The starting design was a 63-residue minibinder modelled against a histidine kinase from Bradyrhizobium. All structures and binding effects described here were computed, and none was tested by experiment.

Target: MNINPASRIIAELRPKYEIKIDLDERCFLFPAGKSVSQLLLLSDGHTILIDAVYPFNQARTPPRLAALDLDDAREFGRRLVEAVHTARTQLVGTNGIRISINVIANGYHLQFGDMNAATELFLGTGCIWRVCQGLLRIVDLIAPIESN

Starting design: MVDVYWEDKDFLVLAGTKEEYEKEGKKAIEEYKKKYPGSTFELKENYEEEEDIVNVMLKRISN

This is the structural model for those sequences.
Amino acid sequence: MNINPASRIIAELRPKYEIKIDLDERCFLFPAGKSVSQLLLLSDGHTILIDAVYPFNQARTPPRLAALDLDDAREFGRRLVEAVHTARTQLVGTNGIRISINVIANGYHLQFGDMNAATELFLGTGCIWRVCQGLLRIVDLIAPIESN
Amino acid sequence: MVDVYWEDKDFLVLAGTKEEYEKEGKKAIEEYKKKYPGSTFELKENYEEEEDIVNVMLKRISN
């Protein structure tokens, strides 16, 4: 089993911001082998956590897909838009957690973590904009616009 | 019975018990591969022993 490094971050974060992104039935997480009903974005103003939420399972801890600083979260949002517009693989991050955004026939395939430790999320075509909007929204809540 | 969670020209993702995987899942993989002769494939398996579930992801790599 590959372990995503972000999954080891304990919920000691005291979230100031929370955004829930509802996903449709065609969202699936590997290797955990579960459908994903929501992504939960949590932030203390410095780190943005991305957690996957399972349907009908309130007893399990949501798997943590990523823990991003503000710059990486902005880049992730931009790269999601770019993936939709160009239909080409996008990469986020360099020295920390790595996110690969792959365009596939029936949607998008995201990889969180190193090649050997990746957690992988399959997103139906209809979900990608909701994910992008959620990311951009939480970034804007933390660090509103360049015109201050 | 094996559950298929994702199938397109790029991926086959399925799950089942160990027995279902051996009997049905591996057969499904071979049928998928026959649709794309000349391709190579990367297979990942994750066995959840407590629940007796094998999670399988087959990625098609075009030439």
């Amino acid at each position: 089993m590959n372990i995503n490094p972000a999954s080891r971050i304990i919920a000691e974060l005291r979230p100031k911001y929370e955004i829930k992104i509802d996903l449709d039935e065609r969202c699936f997480l590997f290797p955990a082998g579960k459908s994903v009903s929501q992504l939960l974005l949590l932030s203390d103003g410095h780190t943005i956590l991305i957690d996957a939420v399972y349907p009908f399972n309130q007893a399990r801890t949501p798997p943590r897909l990523a823990a991003l600083d503000l710059d990486d979260a902005r880049e992730f949002g931009r790269r999601l838009v770019e993936a939709v517009h160009t239909a080409r693989t996008q990469l986020v991050g360099t020295n920390g957690i790595r996110i690969s955004i792959n365009v596939i026939a029936n949607g998008y395939h995201l990889q969180f973590g190193d090649m050997n430790a990746a957690t992988e999320l399959f997103l139906g075509t209809g979900c990608i904009w909701r994910v992008c909007q959620g990311l951009l929204r939480i970034v804007d809540l933390i660090a509103p616009i360049e015109s201050n | 019975m094996v559950d298929v969670y994702w199938e397109d020209k790029d991926f086959l993702v399925l799950a089942g018990t160990k027995e279902e995987y051996e009997k049905e899942g591996k057969k499904a993989i071979e049928e998928y591969k026959k649709k794309y002769p000349g391709s190579t494939f990367e297979l990942k398996e994750n066995y959840e022993e407590e629940e007796d579930i094998v999670n399988v992801m087959l990625k098609r790599i075009s030439n």

The binder presented four strands to the target. Its Tyr5, Trp6, Phe11, Val13 and Met57 lay against a hydrophobic surface that included the target's Phe28, Phe30, Ile104 and Phe122. Its Asp8 and Asp10 hydrogen-bonded to a target loop, while Lys44 paired with the target's Glu120, and Glu51 with the target's Lys34 and Arg60. Each mutant was built on, and compared with, the best design so far, called the template.

## Mutant 1: positions 48 and 55

The binder with Glu48 to Asp and Asn55 to Ser was predicted to outbind the starting design. In the third strand, Glu48 had only grazed the target, whereas Asp formed a salt bridge with the target's Arg60. In the fourth, Ser55 gave up Asn's contact with the target's Gly33 but still touched Phe30 and hydrogen-bonded to the Pro31 backbone. The binder's Ala15 and Glu50 also gained contacts. Neither swap could be credited alone, and both entered the template.

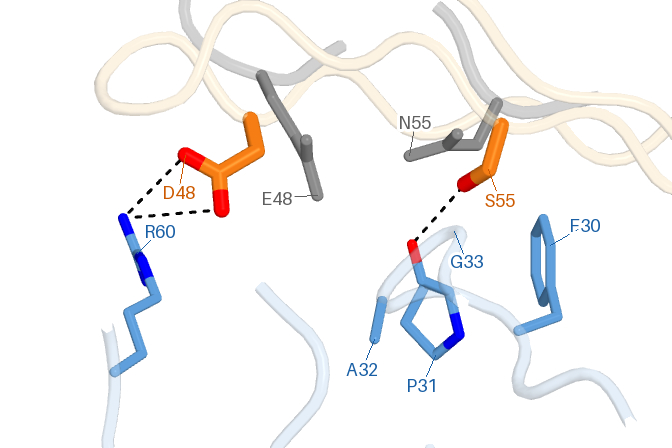
Glu48 to Asp and Asn55 to Ser near the target's Phe30, Pro31 and Arg60, with old side chains gray, new ones orange and target residues blue. Here and below, any dashes link polar atoms that lie close in one sampled model; the text goes by what most predictions agree on, which may be fewer bonds.

## Mutant 2: positions 11 and 44

Predicted binding with Phe11 to Trp and Lys44 to Arg worsened. In the second strand, Trp met the same target residues as Phe had: Ile104, His109 and Phe122. In the third, Arg preserved Lys's contact with the target's Phe30 and its salt bridge to Glu120. These unchanged contacts left the loss unexplained.

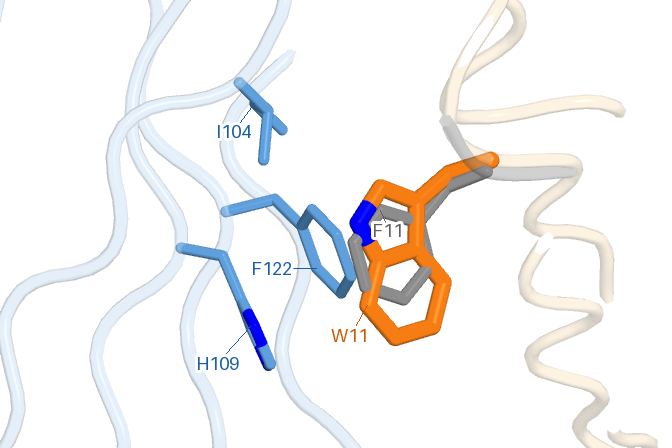
Phe11 to Trp beside the target's Ile104, His109 and Phe122.

## Mutant 3: positions 5 and 44

Bearing Tyr5 to Phe and Lys44 to Tyr, the binder had about the same predicted affinity. Phe5, in the first strand, rested on the target's Phe28 as Tyr had. Tyr44 stayed against the target's Phe30 but lost the salt bridge to Glu120. Unless the swaps offset each other, neither the old hydroxyl nor that charge mattered much. The template was kept.

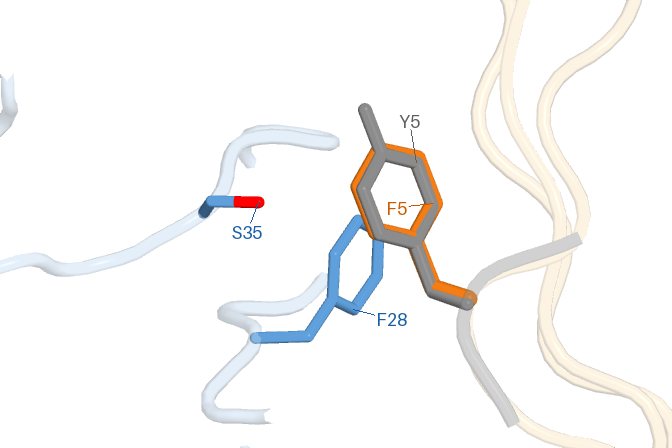
Tyr5 to Phe near the target's Phe28 and Ser35.

## Mutant 4: position 57

The binder with Met57 to Arg outperformed the template in the prediction. This fourth-strand Met had touched the target's Phe30, Phe122 and Glu120. Arg kept both aromatic contacts and formed a salt bridge with Glu120, although the binder's Ala15 lost its contacts. A flexible chain with a positive tip probably suited this spot, where rings adjoined an acid. Arg57 joined the template.

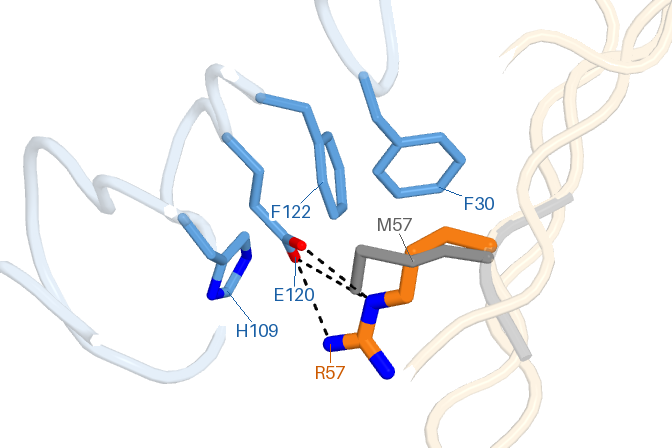
Met57 to Arg among the target's Phe30, Glu120 and Phe122.

## Mutant 5: position 57

Modelled binding with Arg57 to Phe worsened sharply. Arg had spanned the target's Phe30, Phe122 and Glu120, but the mutant could not be placed reliably. Since uncharged Met had been tolerated, the rigid ring was a likelier problem than the missing charge alone.

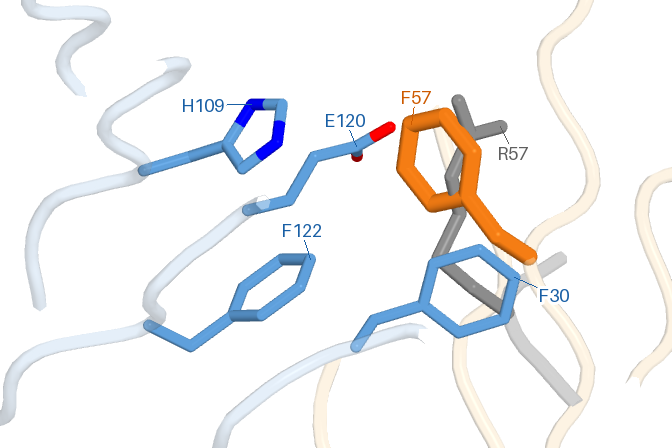
Arg57 to Phe with the target's Phe30, Glu120 and Phe122.

## Mutant 6: position 51

With Glu51 to Ser, the binder was expected to bind less strongly. From its loop, Glu had formed salt bridges to the target's Lys34 and Arg60, while Ser merely brushed Arg60. This basic patch appeared to favor a negative partner.

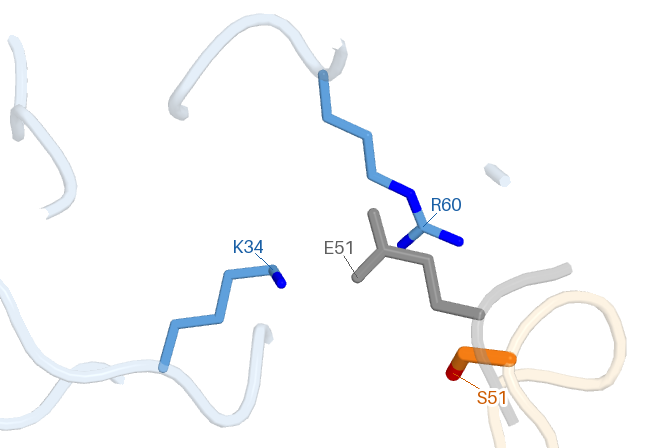
Glu51 to Ser near the target's Lys34 and Arg60.

## Mutant 7: positions 8 and 13

The binder with Asp8 to Ile and Val13 to Trp was predicted to fall far short of the template. Asp8, in the first strand, had touched the target's Ala105 and hydrogen-bonded to the Asn106 backbone. Val13, in the second, had nestled against the target's Phe28 and Phe122. No dependable binding arrangement emerged, and either the lost polar group or the added bulk could have been responsible.

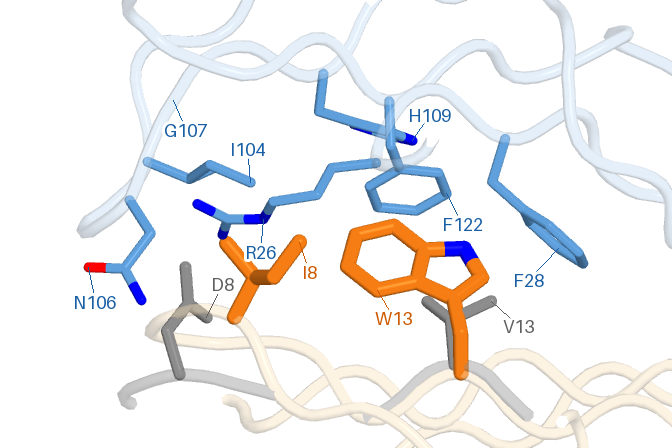
Asp8 to Ile and Val13 to Trp, laid onto the template's pose, near the target's Phe28, Asn106 and Phe122.

## Mutant 8: position 8

Computed binding with Asp8 to Trp dropped steeply, and the binder's placement was uncertain. Trp had no carboxylate to accept a hydrogen bond from the target's Asn106 backbone, which suggested that a large hydrophobic surface was no substitute for Asp's polar contact.

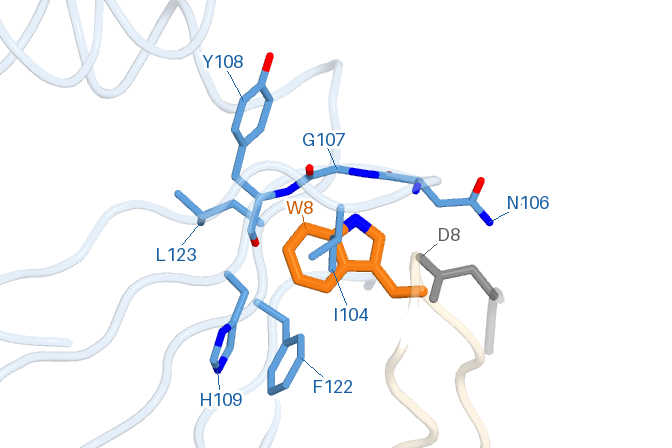
Asp8 to Trp, overlaid on the template's pose, near the target's Ile104, Asn106 and Gly107.

## Mutant 9: position 13

Carrying Val13 to Arg, the binder had much weaker predicted binding and no trustworthy pose. Val had sat against the target's Phe28 and Phe122, where a long, charged side chain was probably hard to accommodate. The earlier Trp13 mutant also fitted a limit on size, though it carried a second swap.

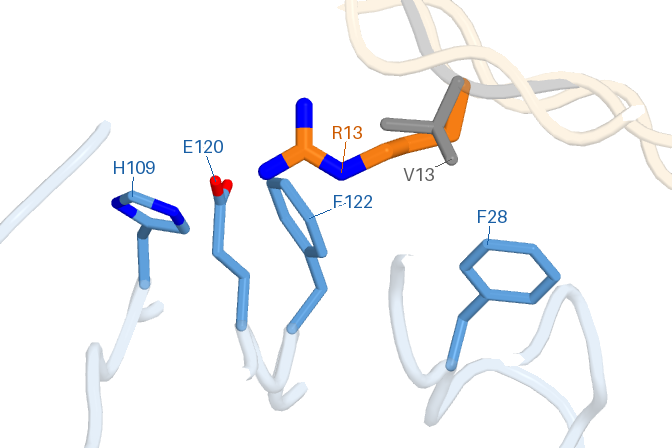
Val13 to Arg, superimposed on the template's pose, by the target's Phe28 and Phe122.

## Mutant 10: position 48

The binder with Asp48 to Gln roughly matched the template in the model. Gln traded the salt bridge with the target's Arg60 for a hydrogen bond to the Ala32 backbone. One polar contact apparently stood in for another, so charge seemed optional here. Asp48 stayed.

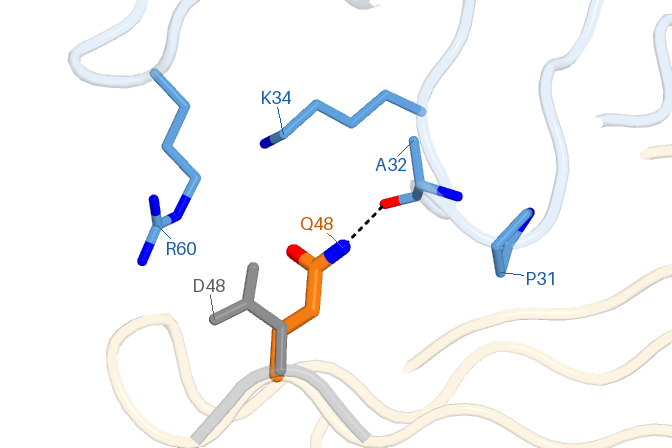
Asp48 to Gln near the target's Ala32 and Arg60.

## Mutant 11: positions 5 and 46

Predicted binding with Tyr5 to Pro and Asn46 to His worsened greatly. The binder took a different pose, in which Pro5 had left the target's Phe28 and only skimmed Met115. His46, in the third strand, made no consistent contact, whereas Asn had hydrogen-bonded to the target's Pro31 backbone. Proline lacks a backbone NH and often disrupts strands, making it a suspect, but this pair could not settle the cause.

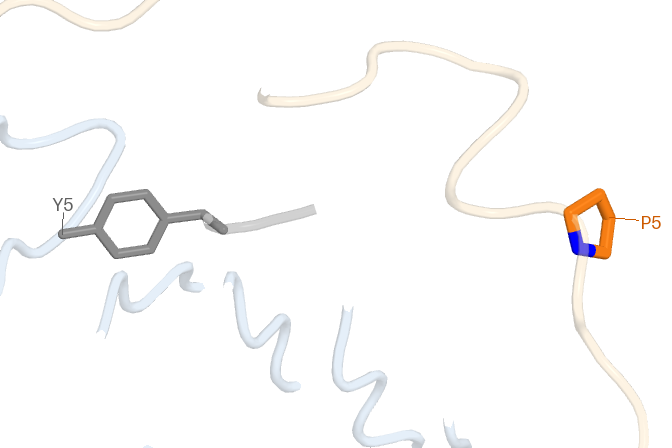
Tyr5 to Pro, with the template laid onto the new pose and no target residue close enough to draw.

## Mutant 12: positions 5 and 51

Bearing Tyr5 to Phe and Glu51 to Asp, the binder was predicted to bind with nearly unchanged strength. Phe5 kept the contact with the target's Phe28 and added Arg26. The shorter Asp51 lost the target's Arg60 but remained paired with Lys34, and the binder's Lys44 gained a hydrogen bond to the target's Met115 backbone. In this combination, one salt bridge at position 51 seemed enough. Neither swap was adopted.

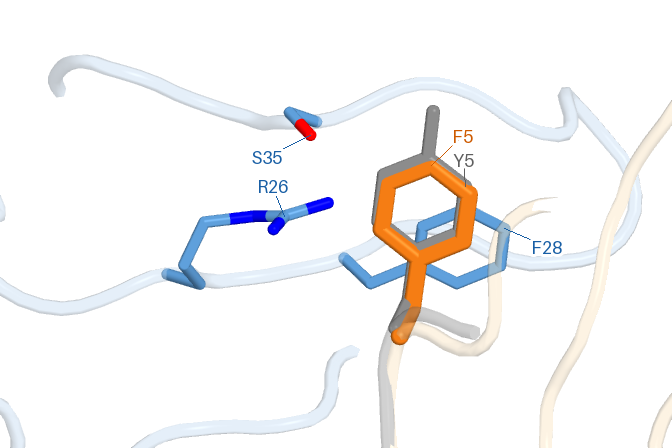
Tyr5 to Phe beside the target's Arg26 and Phe28.

## Mutant 13: position 5

The binder with Tyr5 to Leu was computed to outbind the template. Leu held on to the target's Phe28 and also reached Gly33. The binder's Trp6, Ala15 and Lys44 gained contacts with the target's Phe28, Gly33 and Met115, respectively, while its Val13 left Phe28 and its Asn46 lost the hydrogen bond to Pro31. A compact, branched side chain may have let the surfaces settle together better than a ring did. Leu5 was carried forward.

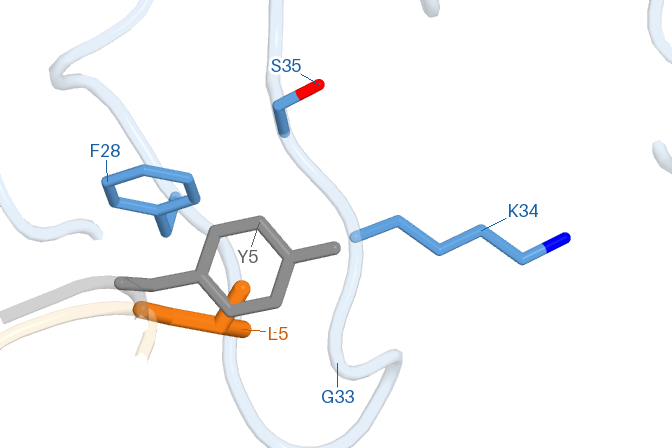
Tyr5 to Leu near the target's Phe28 and Gly33.

## Mutant 14: position 51

Modelled binding with Glu51 to Thr declined. Like Ser, Thr lost both salt bridges to the target's Lys34 and Arg60, keeping only a glancing contact with Arg60. Together with the tolerated Asp, this pointed to negative charge as the useful feature.

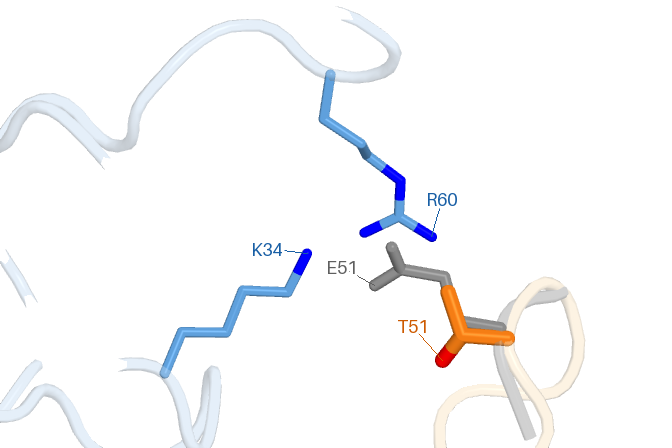
Glu51 to Thr near the target's Lys34 and Arg60.

## Mutant 15: position 46

With Asn46 to His, the binder's expected affinity was about the same. Both residues leaned on the target's Pro31, and in this template Asn had no hydrogen bond there to lose. Although the background differed, this strengthened the suspicion that proline had spoiled mutant 11. Asn46 remained.

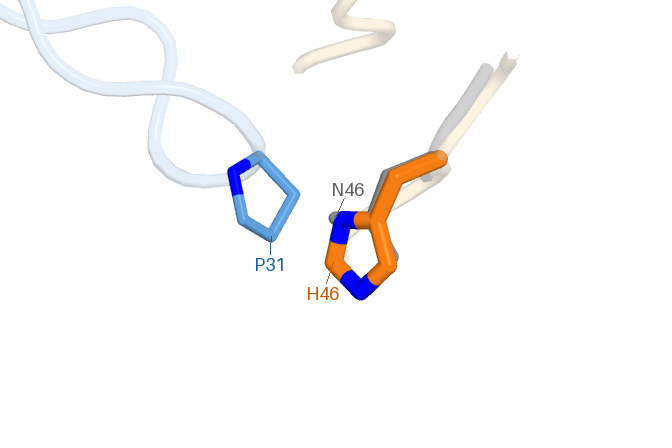
Asn46 to His beside the target's Pro31.

## Mutant 16: position 55

The binder with Ser55 to Met underperformed the template by a wide predicted margin. Met touched the target's Phe28, Phe30 and Gly33 but lost the hydrogen bond to the Pro31 backbone that both Ser and Asn had made. The binder's Val13 and Asn46 regained contacts, while its Leu5, Trp6 and Ala15 each lost contact with a target glycine. Extra hydrophobic contact apparently could not replace a small polar group here.

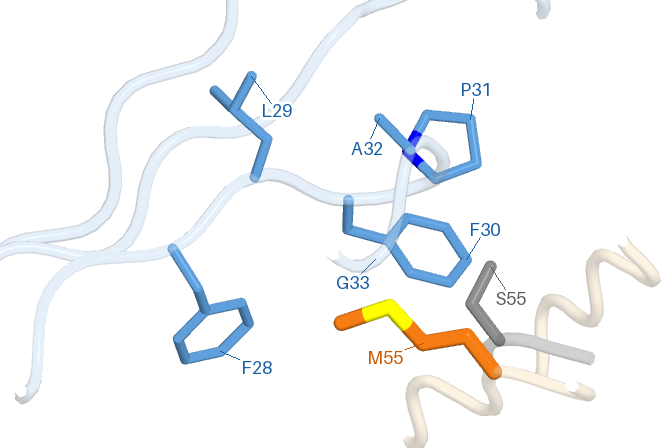
Ser55 to Met among the target's Phe28, Phe30, Pro31 and Gly33.

## Mutant 17: position 8

Predicted binding with Asp8 to Asn fell markedly. Asn lost contact with the target's Asn106 and hydrogen-bonded to the Ala105 backbone instead. Because the two side chains are nearly the same size, the carboxylate and its particular hydrogen bond were probably what counted.

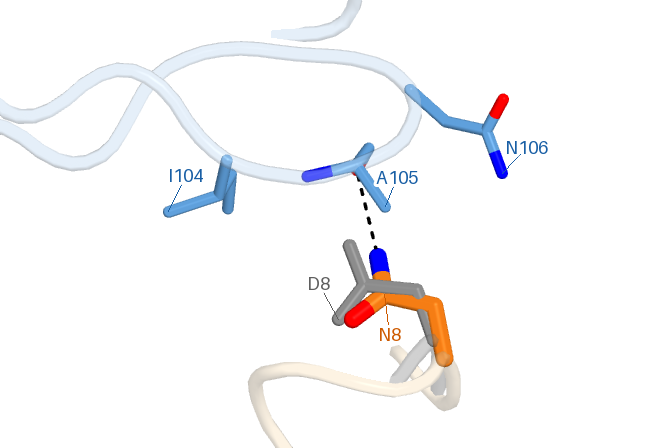
Asp8 to Asn near the target's Ala105 and Asn106.

## The final design

Mutant 13 was the best overall, combining Tyr5 to Leu, Glu48 to Asp, Asn55 to Ser and Met57 to Arg. Its interface was modelled with confidence, and it was predicted to bind far better than the starting design.

Final design: MVDVLWEDKDFLVLAGTKEEYEKEGKKAIEEYKKKYPGSTFELKENYDEEEDIVSVRLKRISN

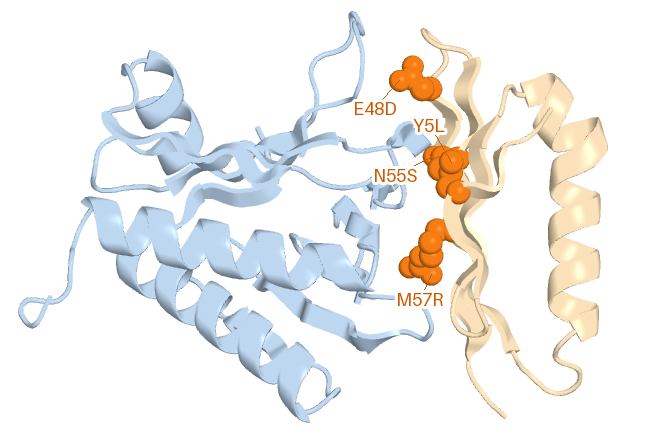
The final complex, with the target pale blue, the binder pale orange and side chains that differ from the start as orange spheres.

## What the target wanted

The predictions favored a hydrophobic center, with the binder's Leu5 on the target's Phe28 and a small Val13 on Phe122. The binder's Trp6 and Phe11 covered the target's Ile104 and Phe122, though neither was varied alone.

Around that center, the models favored specific polar partners: Asp8 for the target's Asn106 backbone, a small hydrogen-bonding residue at 55 for the Pro31 backbone, an acid at 51 for Lys34 and Arg60, and Arg57 for Glu120 and the neighboring rings. Binder positions 46 and 48 were more forgiving.

The predictions argued against replacing Asp8, even with Asn, and against a long or bulky residue at 13, Met at 55, Phe at 57, Ser or Thr at 51, and probably Pro at 5.